The starting design is an antibody Fv set against a peptidase C39 family protein from Lactococcus. All structures and binding outcomes here come from prediction, with nothing measured.

Target: MTRIFSPVLFHQNDSRWANTQVGDSTLAPEGCGPTSITMILNGYGTSVTPPTVARVANHVGTYNKYNPAYPGADGIDGLTLLSTLDYYDLGYKNITTESQLITELKLGKPVIYGMEWLYSYPNISHFVVLFGYQKGYTTIYDPLGKLTGLQSVDKLWKHPSQLPDDHDAGFPLWSVVPK

Starting design: VH: QVQLQESGPGLVKPSETLSLTCTVSGGSISPNFYRWGWIRQPPGKGLEWIGSILGNGNTTYNPSLKSRVTISVDTSKNQFSLKMNSMTAADTAVYYCARRVSYRKKKGKKSSSTVFDYWGQGTLVTVSS VL: QSALTQPPSVSGAPGQRVAISCTGSSANIGYRYYVHWYQQLPRTAPKLLIYGGSSRASGVPDRFSGSQSGTSASLVITGLQPEDEADYFCQSYEGNPVLPVFGTGTKVTVL

Predicted starting complex, target first:
Amino acid sequence: MTRIFSPVLFHQNDSRWANTQVGDSTLAPEGCGPTSITMILNGYGTSVTPPTVARVANHVGTYNKYNPAYPGADGIDGLTLLSTLDYYDLGYKNITTESQLITELKLGKPVIYGMEWLYSYPNISHFVVLFGYQKGYTTIYDPLGKLTGLQSVDKLWKHPSQLPDDHDAGFPLWSVVPK
Amino acid sequence: QVQLQESGPGLVKPSETLSLTCTVSGGSISPNFYRWGWIRQPPGKGLEWIGSILGNGNTTYNPSLKSRVTISVDTSKNQFSLKMNSMTAADTAVYYCARRVSYRKKKGKKSSSTVFDYWGQGTLVTVSS
Amino acid sequence: QSALTQPPSVSGAPGQRVAISCTGSSANIGYRYYVHWYQQLPRTAPKLLIYGGSSRASGVPDRFSGSQSGTSASLVITGLQPEDEADYFCQSYEGNPVLPVFGTGTKVTVL
Repeated sequence: MTRIFSPVLFHQNDSRWANTQVGDSTLAPEGCGPTSITMILNGYGTSVTPPTVARVANHVGTYNKYNPAYPGADGIDGLTLLSTLDYYDLGYKNITTESQLITELKLGKPVIYGMEWLYSYPNISHFVVLFGYQKGYTTIYDPLGKLTGLQSVDKLWKHPSQLPDDHDAGFPLWSVVPK
Repeated sequence: QVQLQESGPGLVKPSETLSLTCTVSGGSISPNFYRWGWIRQPPGKGLEWIGSILGNGNTTYNPSLKSRVTISVDTSKNQFSLKMNSMTAADTAVYYCARRVSYRKKKGKKSSSTVFDYWGQGTLVTVSS
Repeated sequence: QSALTQPPSVSGAPGQRVAISCTGSSANIGYRYYVHWYQQLPRTAPKLLIYGGSSRASGVPDRFSGSQSGTSASLVITGLQPEDEADYFCQSYEGNPVLPVFGTGTKVTVL
């Protein structure tokens, strides 16, 4: 039975939770991963909000955890992304080619993408949800809102995250379905 | 303080499978905070990253070795393991286990990278008839 | 097979300065990846020395310094001491997915 995804937009900087503390940070600067997962869950009919998902990510992985030996790991990395999907019993498939991306989008699957911020900031990664496909284009659902809208799949494909820890679990592009 | 210790046979026949285990003490591998990696060093040569695993079993492999490498974890024993099939003389090396961590250059900046901060002592594996 | 090239050896007398280069490309060092350095004393495991291009790991003396520019990185040892005789490896990242790569290694000999 094909699962039907109905995209629902959420923003990490929504005033209801922008300043919600999770770990050693808040959702506004560091919430793109949890908010992307929130959109996936709501799109499949599970009613949750970004603070709930962020607390799960903090619990099951490194999201917003301070490491005094190596300060960092604010925001989500690839390993924590997958651990959070596992917690919610979501299945995922790693996409490693542009043709695979197009195929998954044509099948009506949402895709989480760890991308280079604004296509030009290699030291900043940003997670978004992609859904739908029409003649080389998909729709971005951006937790910050800035990129939300229609975008060329080819352009998106050329700008993956450059951060090594986003690649710890594989290329940072995952289609997601309920298990 | 976290310590890592390799164990396994020092001699493997050509075409057979290498099996190594790394025991972690002074910390747990169960949390998905760190990657646990295998790195090898042929005698007199450089270092080659083999692959890494997380406590939940997710793996990442060097593409040049992926076809014959399996890394696994046993959280109840606080151990992770390396299996490498079809060993040849070119695979003779010191094999290290190591912890892989994310870091930031400055606190709060969203630029991150990974390093290997704790290493085992290494174990020499010789592939010989 | 390493994408990061280092000189096989360098040498210096006690008190002198030595420099070790790590030469890569836009694919691995470029302007995006910080280079890390490991010290490997004889018959021991590598130990993290420099991370993030220029930050010293805990306990590392200030005579060790790292820098990087363009597609290259450099490790400099000033006031060279007999205990600095070791192999030194740089590390960066390369590929799709982005994965760790190590340099070819440099043996430092103290004369």

The prefixes H: and L: mark the binder's heavy and light chains, each numbered sequentially; unprefixed residues belong to the target. CDR-H3 meets Tyr70 and the acidic pair Asp165 and Asp168. The light chain's loops lie around Gln162 and Pro164, while CDR-H1 and CDR-H2 reach Lys65 and Leu79, respectively. Each round mutates the current lead, initially this design.

## Round 1

Problem: What do H:N32L (CDR-H1) and H:Y103R (CDR-H3) do to predicted affinity?

Solution: They lower it. H:Asn32 hydrogen-bonds to Ser83, which a leucine side chain cannot do, and H:Tyr103 rests against Tyr70. The variant cannot be placed reliably, so its contacts are unknown and neither mutation can be singled out.

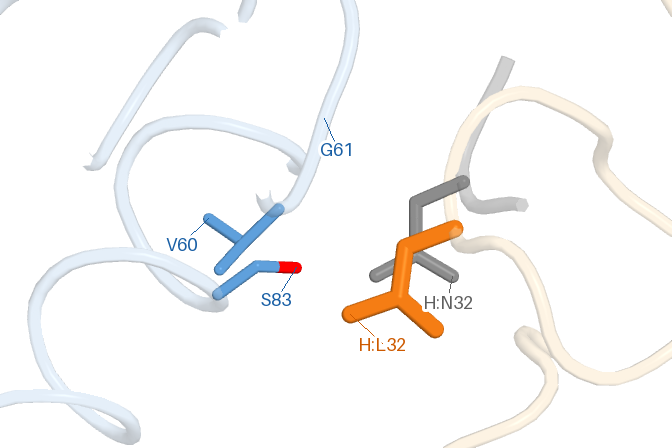
H:N32L near Val60, Gly61 and Ser83, with the old side chain gray, the new one orange and target residues blue. Each close-up shows one of several predicted models, with close polar atoms joined by dashes; the discussion ignores those that don't recur across predictions.

## Round 2

Problem: How does a variant with H:F33V (CDR-H1), H:S112R (CDR-H3) and L:Y93M (CDR-L3) stack up against the current lead?

Solution: It falls behind in predicted binding. H:Phe33 lies against Gly61 and Lys65, H:Ser112 hydrogen-bonds to Asp165, and L:Tyr93 covers Pro164. Losing aromatic surface or crowding the serine's site could hurt, but no dependable complex emerges to check.

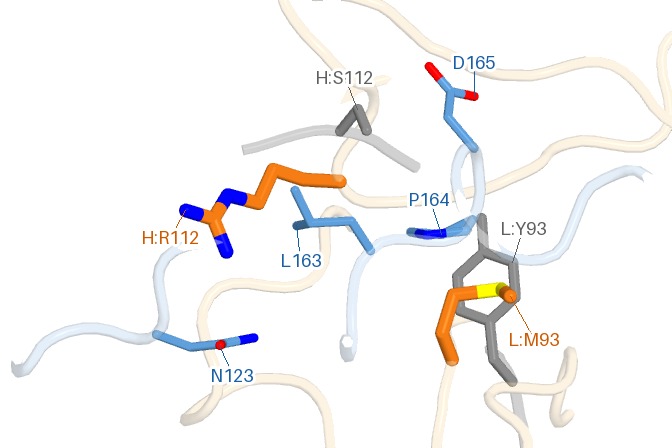
H:S112R and L:Y93M with Asn123, Leu163, Pro164 and Asp165.

## Round 3

Problem: Do H:S111R (CDR-H3) and L:G95A (CDR-L3) damage binding?

Solution: They don't; predicted binding improves, and both are kept. H:Ser111 grazes Asn123, whereas the arginine finds no lasting partner. L:Ala95 brushes Gln162, where glycine had no stable contact. Nearby, L:Asn96 trades Phe171 for a hydrogen bond to Gln162, while L:Pro97 and the L:Val98 backbone release His167. These changes do not clearly explain the gain.

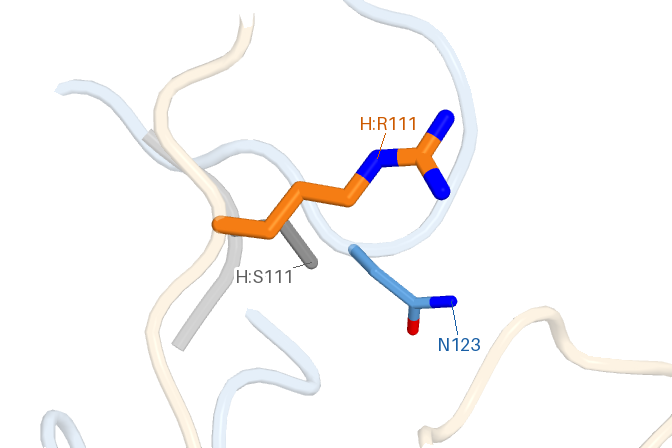
H:S111R beside Asn123.

## Round 4

Problem: What do H:T114W (CDR-H3) and L:Y31R (CDR-L1) do to predicted affinity?

Solution: They lower it sharply. H:Thr114 sits against Asp165, and L:Tyr31 hydrogen-bonds to Glu116 while leaning on Gln162. Tryptophan may be too bulky, or arginine a poor substitute for the ring; the variant's placement is too uncertain to tell.

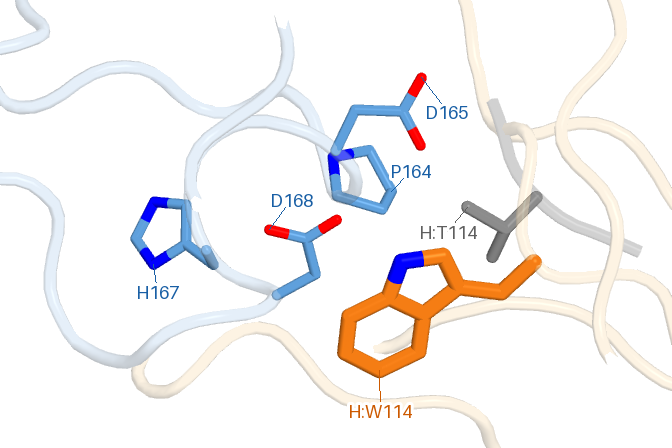
H:T114W with Pro164, Asp165, His167 and Asp168.

## Round 5

Problem: How does a variant with H:N32S (CDR-H1) plus H:Y103V and H:V115W (CDR-H3) compare with the current lead?

Solution: It is predicted to be ahead, and becomes the current lead. H:Trp115 reaches Tyr70, which H:Val115 no longer touched consistently, and H:Val103 retains the tyrosine's contact there. H:Ser32 only skims Thr62 and Leu79, where asparagine nestled against Leu79.

The binder shifts: H:Phe33 and H:Tyr34 gain Asn67, H:Leu54 meets Asp168, and H:Ser112 and H:Thr114 let go of Asp165. A broad aromatic ring plausibly suits Tyr70, but the mutations share the credit.

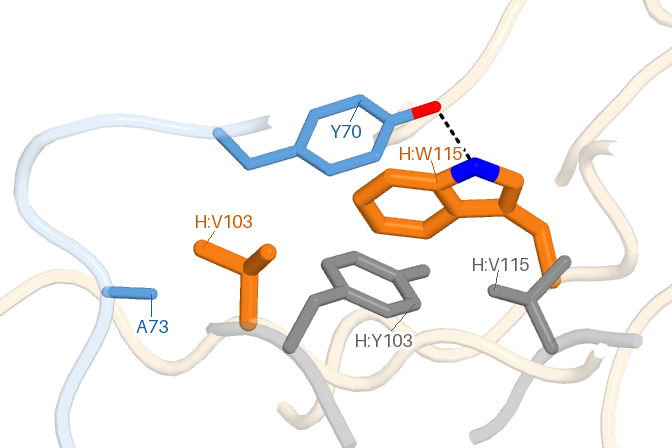
H:Y103V and H:V115W near Tyr70 and Ala73.

## Round 6

Problem: Do H:D117Y (CDR-H3), L:Y33S (CDR-L1) and L:N96V (CDR-L3) damage binding?

Solution: They do; predicted binding suffers badly. H:Asp117 hydrogen-bonds to Tyr70, L:Tyr33 to the Gln162 backbone, and L:Asn96 to Gln162. Serine lacks tyrosine's reach and valine has no polar side chain, so lost hydrogen bonds are a plausible cause, though no trustworthy arrangement emerges.

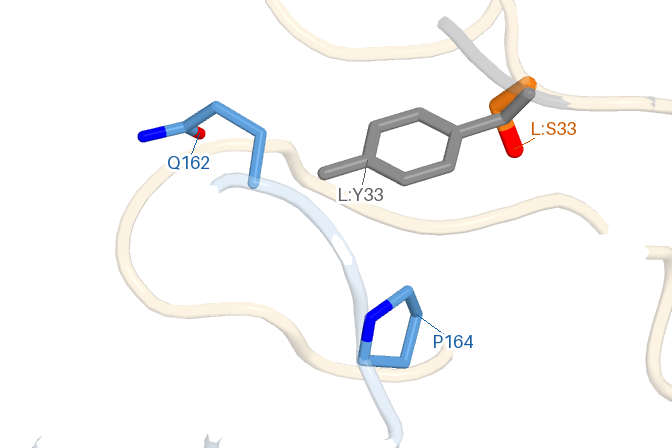
L:Y33S near Gln162 and Pro164, with the variant overlaid on the earlier design's pose.

## Round 7

Problem: What do H:S102F (CDR-H3) and L:Y93K (CDR-L3) do to predicted affinity?

Solution: They lower it greatly, leaving the complex undefined. Phenylalanine cannot supply H:Ser102's hydrogen bond to Asp165, and lysine lacks the flat face L:Tyr93 offers Pro164. Both variants replacing that tyrosine fare worse, although neither isolates it.

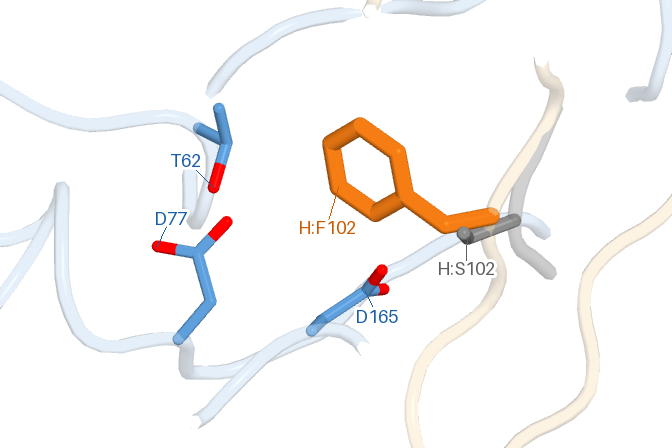
H:S102F near Thr62, Asp77 and Asp165, with the variant overlaid on the earlier design's pose.

## Round 8

Problem: How does the H:S32L variant (CDR-H1) stack up against the current lead?

Solution: It is roughly level in predicted binding, so serine stays. Leucine settles against Leu79, where serine only skims Thr62 and Leu79. The hydrophobic contact apparently adds little, suggesting a tolerant position.

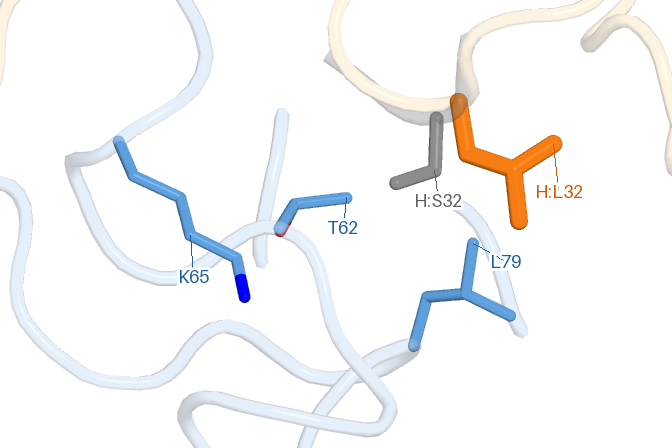
H:S32L with Thr62, Lys65 and Leu79.

## Round 9

Problem: Do H:P31S (CDR-H1) and H:V103R (CDR-H3) damage binding?

Solution: They don't; predicted binding improves, and both carry forward. Neither proline nor serine at H:31 engages the target steadily. H:Arg103 keeps valine's contact with Tyr70, adds Asn67 and hydrogen-bonds to the Tyr70 backbone. Elsewhere, H:Arg35 gains Leu79, H:Ser102 bonds to Asp168 and H:Lys106 pairs with Asp24, while H:Arg100 loses its salt bridge to Asp165.

Arginine's long stem and donor-rich tip seem to suit this loop, though the mutation is not isolated. It also appeared in round 1, so its value may depend on accompanying residues and the binder's position.

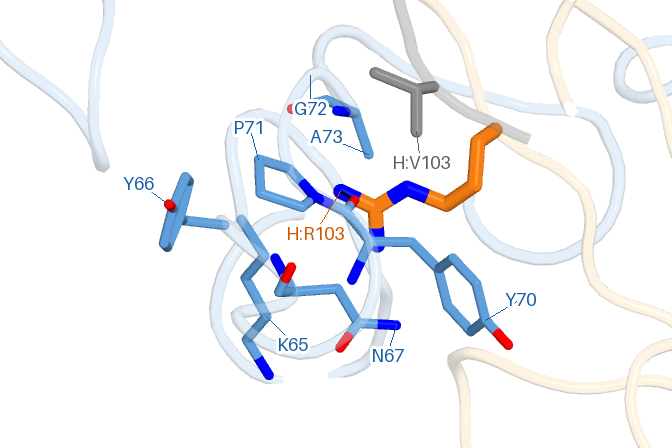
H:V103R beside Asn67, Tyr70, Pro71 and Gly72.

## Round 10

Problem: What do H:S112D (CDR-H3) and L:Y31H (CDR-L1) do to predicted affinity?

Solution: They lower it. H:Asp112 puts negative charge beside Asp165, where serine made a hydrogen bond. The shorter L:His31 merely brushes Gln162, giving up tyrosine's bond to Glu116 and contacts with Pro122 and Asn123. H:Thr60 gains Ala169, but the H:Ser102–Asp168 and H:Lys106–Asp24 links disappear. Repulsion and lost reach may both contribute.

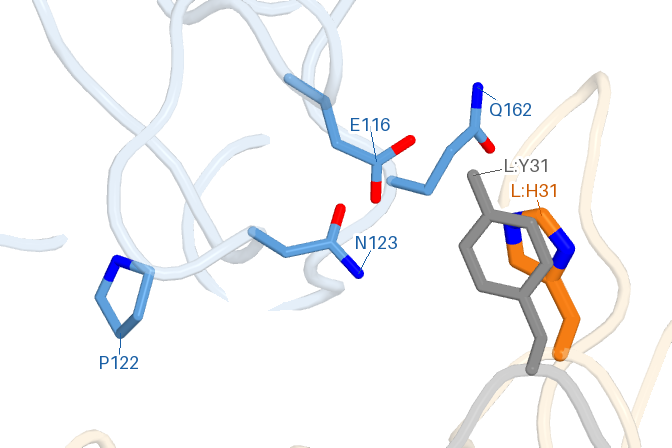
L:Y31H with Glu116, Pro122, Asn123 and Gln162.

## Round 11

Problem: How does the H:L54K variant (CDR-H2) compare with the current lead?

Solution: It is ahead in predicted binding, and takes over as the current lead. Leucine touches Leu79 and Ala169; lysine keeps only Leu79. H:Asn58 gains Leu79, H:Ser112 gains Leu163, and the H:Arg104 backbone bonds to Asp74. The H:Arg35–Leu79, H:Ser102–Asp168 and H:Lys106–Asp24 contacts go. Positive charge may suit the acidic surroundings, but lysine forms no salt bridge, so the benefit could be indirect.

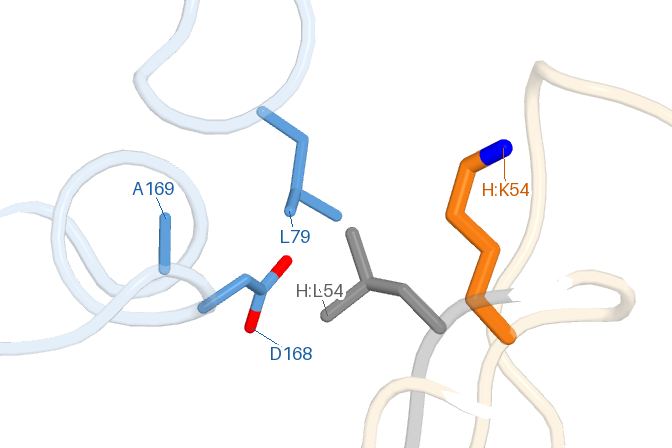
H:L54K with Leu79, Asp168 and Ala169.

## Round 12

Problem: Does H:T60D (CDR-H2) damage binding?

Solution: It does; predicted binding drops steeply. Threonine rests against Asp168, whereas aspartate holds no lasting contact, probably because like charges repel. The damage spreads: H:Arg103 leaves Asp74, and the H:Arg35–Asp77 and H:Arg104–Asp165 salt bridges break.

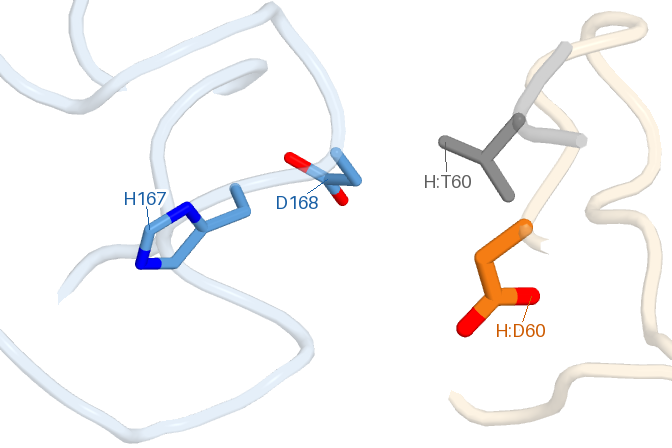
H:T60D near His167 and Asp168.

## Round 13

Problem: What do H:S32G and H:Y34G (CDR-H1), with H:S112G (CDR-H3), do to predicted affinity?

Solution: They lower it markedly. H:Gly32 grazes Thr62 as serine did, but H:Gly34 forfeits tyrosine's hydrogen bond to Asn67. H:Gly112 still bonds to Asn123, through its backbone, yet loses Leu163. The H:Arg103–Asp74 and H:Arg104–Asp165 contacts also vanish. Glycines may loosen the loops as well as removing contacts.

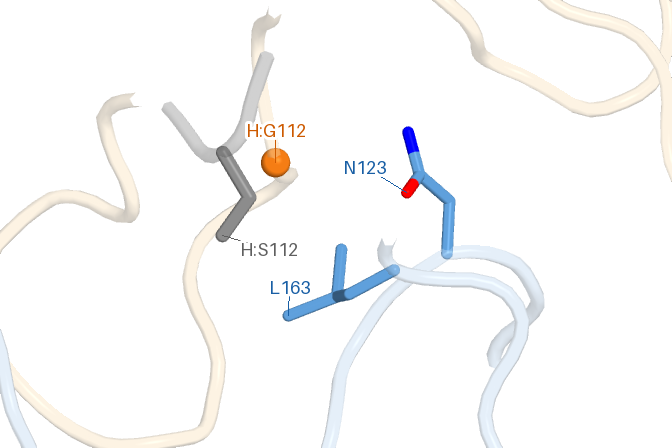
H:S112G beside Asn123 and Leu163.

## Round 14

Problem: How does a variant with H:T114W (CDR-H3) and L:Y33H (CDR-L1) stack up against the current lead?

Solution: It is far behind in predicted binding, with no credible placement. H:Thr114 now sits against Pro164, where tryptophan may not fit, and histidine may be too short for L:Tyr33's bond to the Gln162 backbone. Both positions also change in earlier losing variants, but never alone.

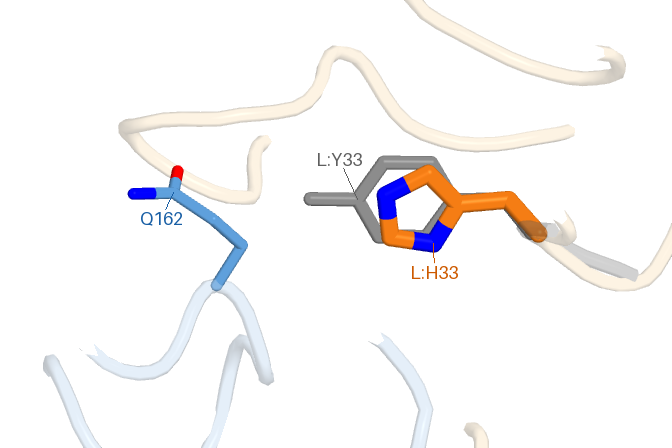
L:Y33H beside Gln162, with the variant overlaid on the earlier design's pose.

## The resulting design

The best design comes from round 11 and carries H:P31S, H:N32S, H:L54K, H:Y103R, H:S111R, H:V115W and L:G95A. It is predicted to bind far better than the start, with a confidently modelled interface.

Final design: VH: QVQLQESGPGLVKPSETLSLTCTVSGGSISSSFYRWGWIRQPPGKGLEWIGSIKGNGNTTYNPSLKSRVTISVDTSKNQFSLKMNSMTAADTAVYYCARRVSRRKKKGKKRSSTWFDYWGQGTLVTVSS VL: QSALTQPPSVSGAPGQRVAISCTGSSANIGYRYYVHWYQQLPRTAPKLLIYGGSSRASGVPDRFSGSQSGTSASLVITGLQPEDEADYFCQSYEANPVLPVFGTGTKVTVL

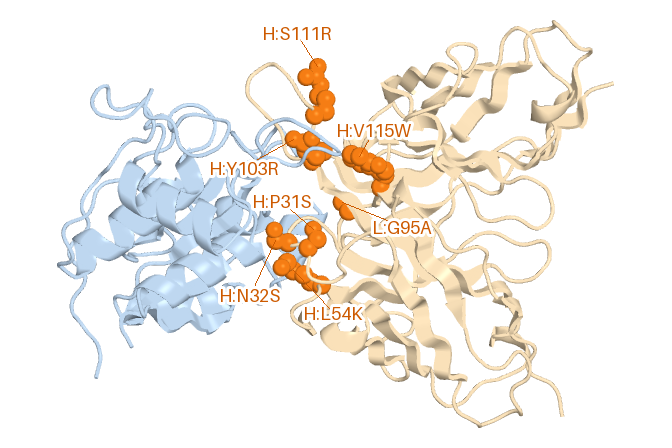
The whole final complex, with the target pale blue, the binder pale orange and side chains that differ from the start as orange spheres.

The predictions favor positive charge facing the target's aspartates. H:Arg35 pairs with Asp77 and Asp168, H:Arg100 with Asp168, H:Arg103 with Asp74, and H:Arg104 with Asp165 and Asp166. Nearby, H:Lys54 is preferred to leucine against Leu79.

Around Tyr70, they favor the aromatic H:Trp115 and L:Tyr51, a hydrogen bond from H:Asp117, and H:Arg103 bonding to the loop's backbone. H:Phe33 and H:Tyr34 supply rings beside Asn67. On the light chain, they favor tyrosine's reach and flat face: L:Tyr31 to Glu116, L:Tyr33 to Gln162 and L:Tyr93 on Pro164, with the polar L:Asn96 also holding Gln162.

The clearest thing to avoid is an acid at H:60, beside Asp168. On evidence from combined mutations only, the predictions also disfavor an acid at H:112, bulk at H:102, H:112 or H:114, multiple glycines in the contact loops, and replacing those light-chain tyrosines.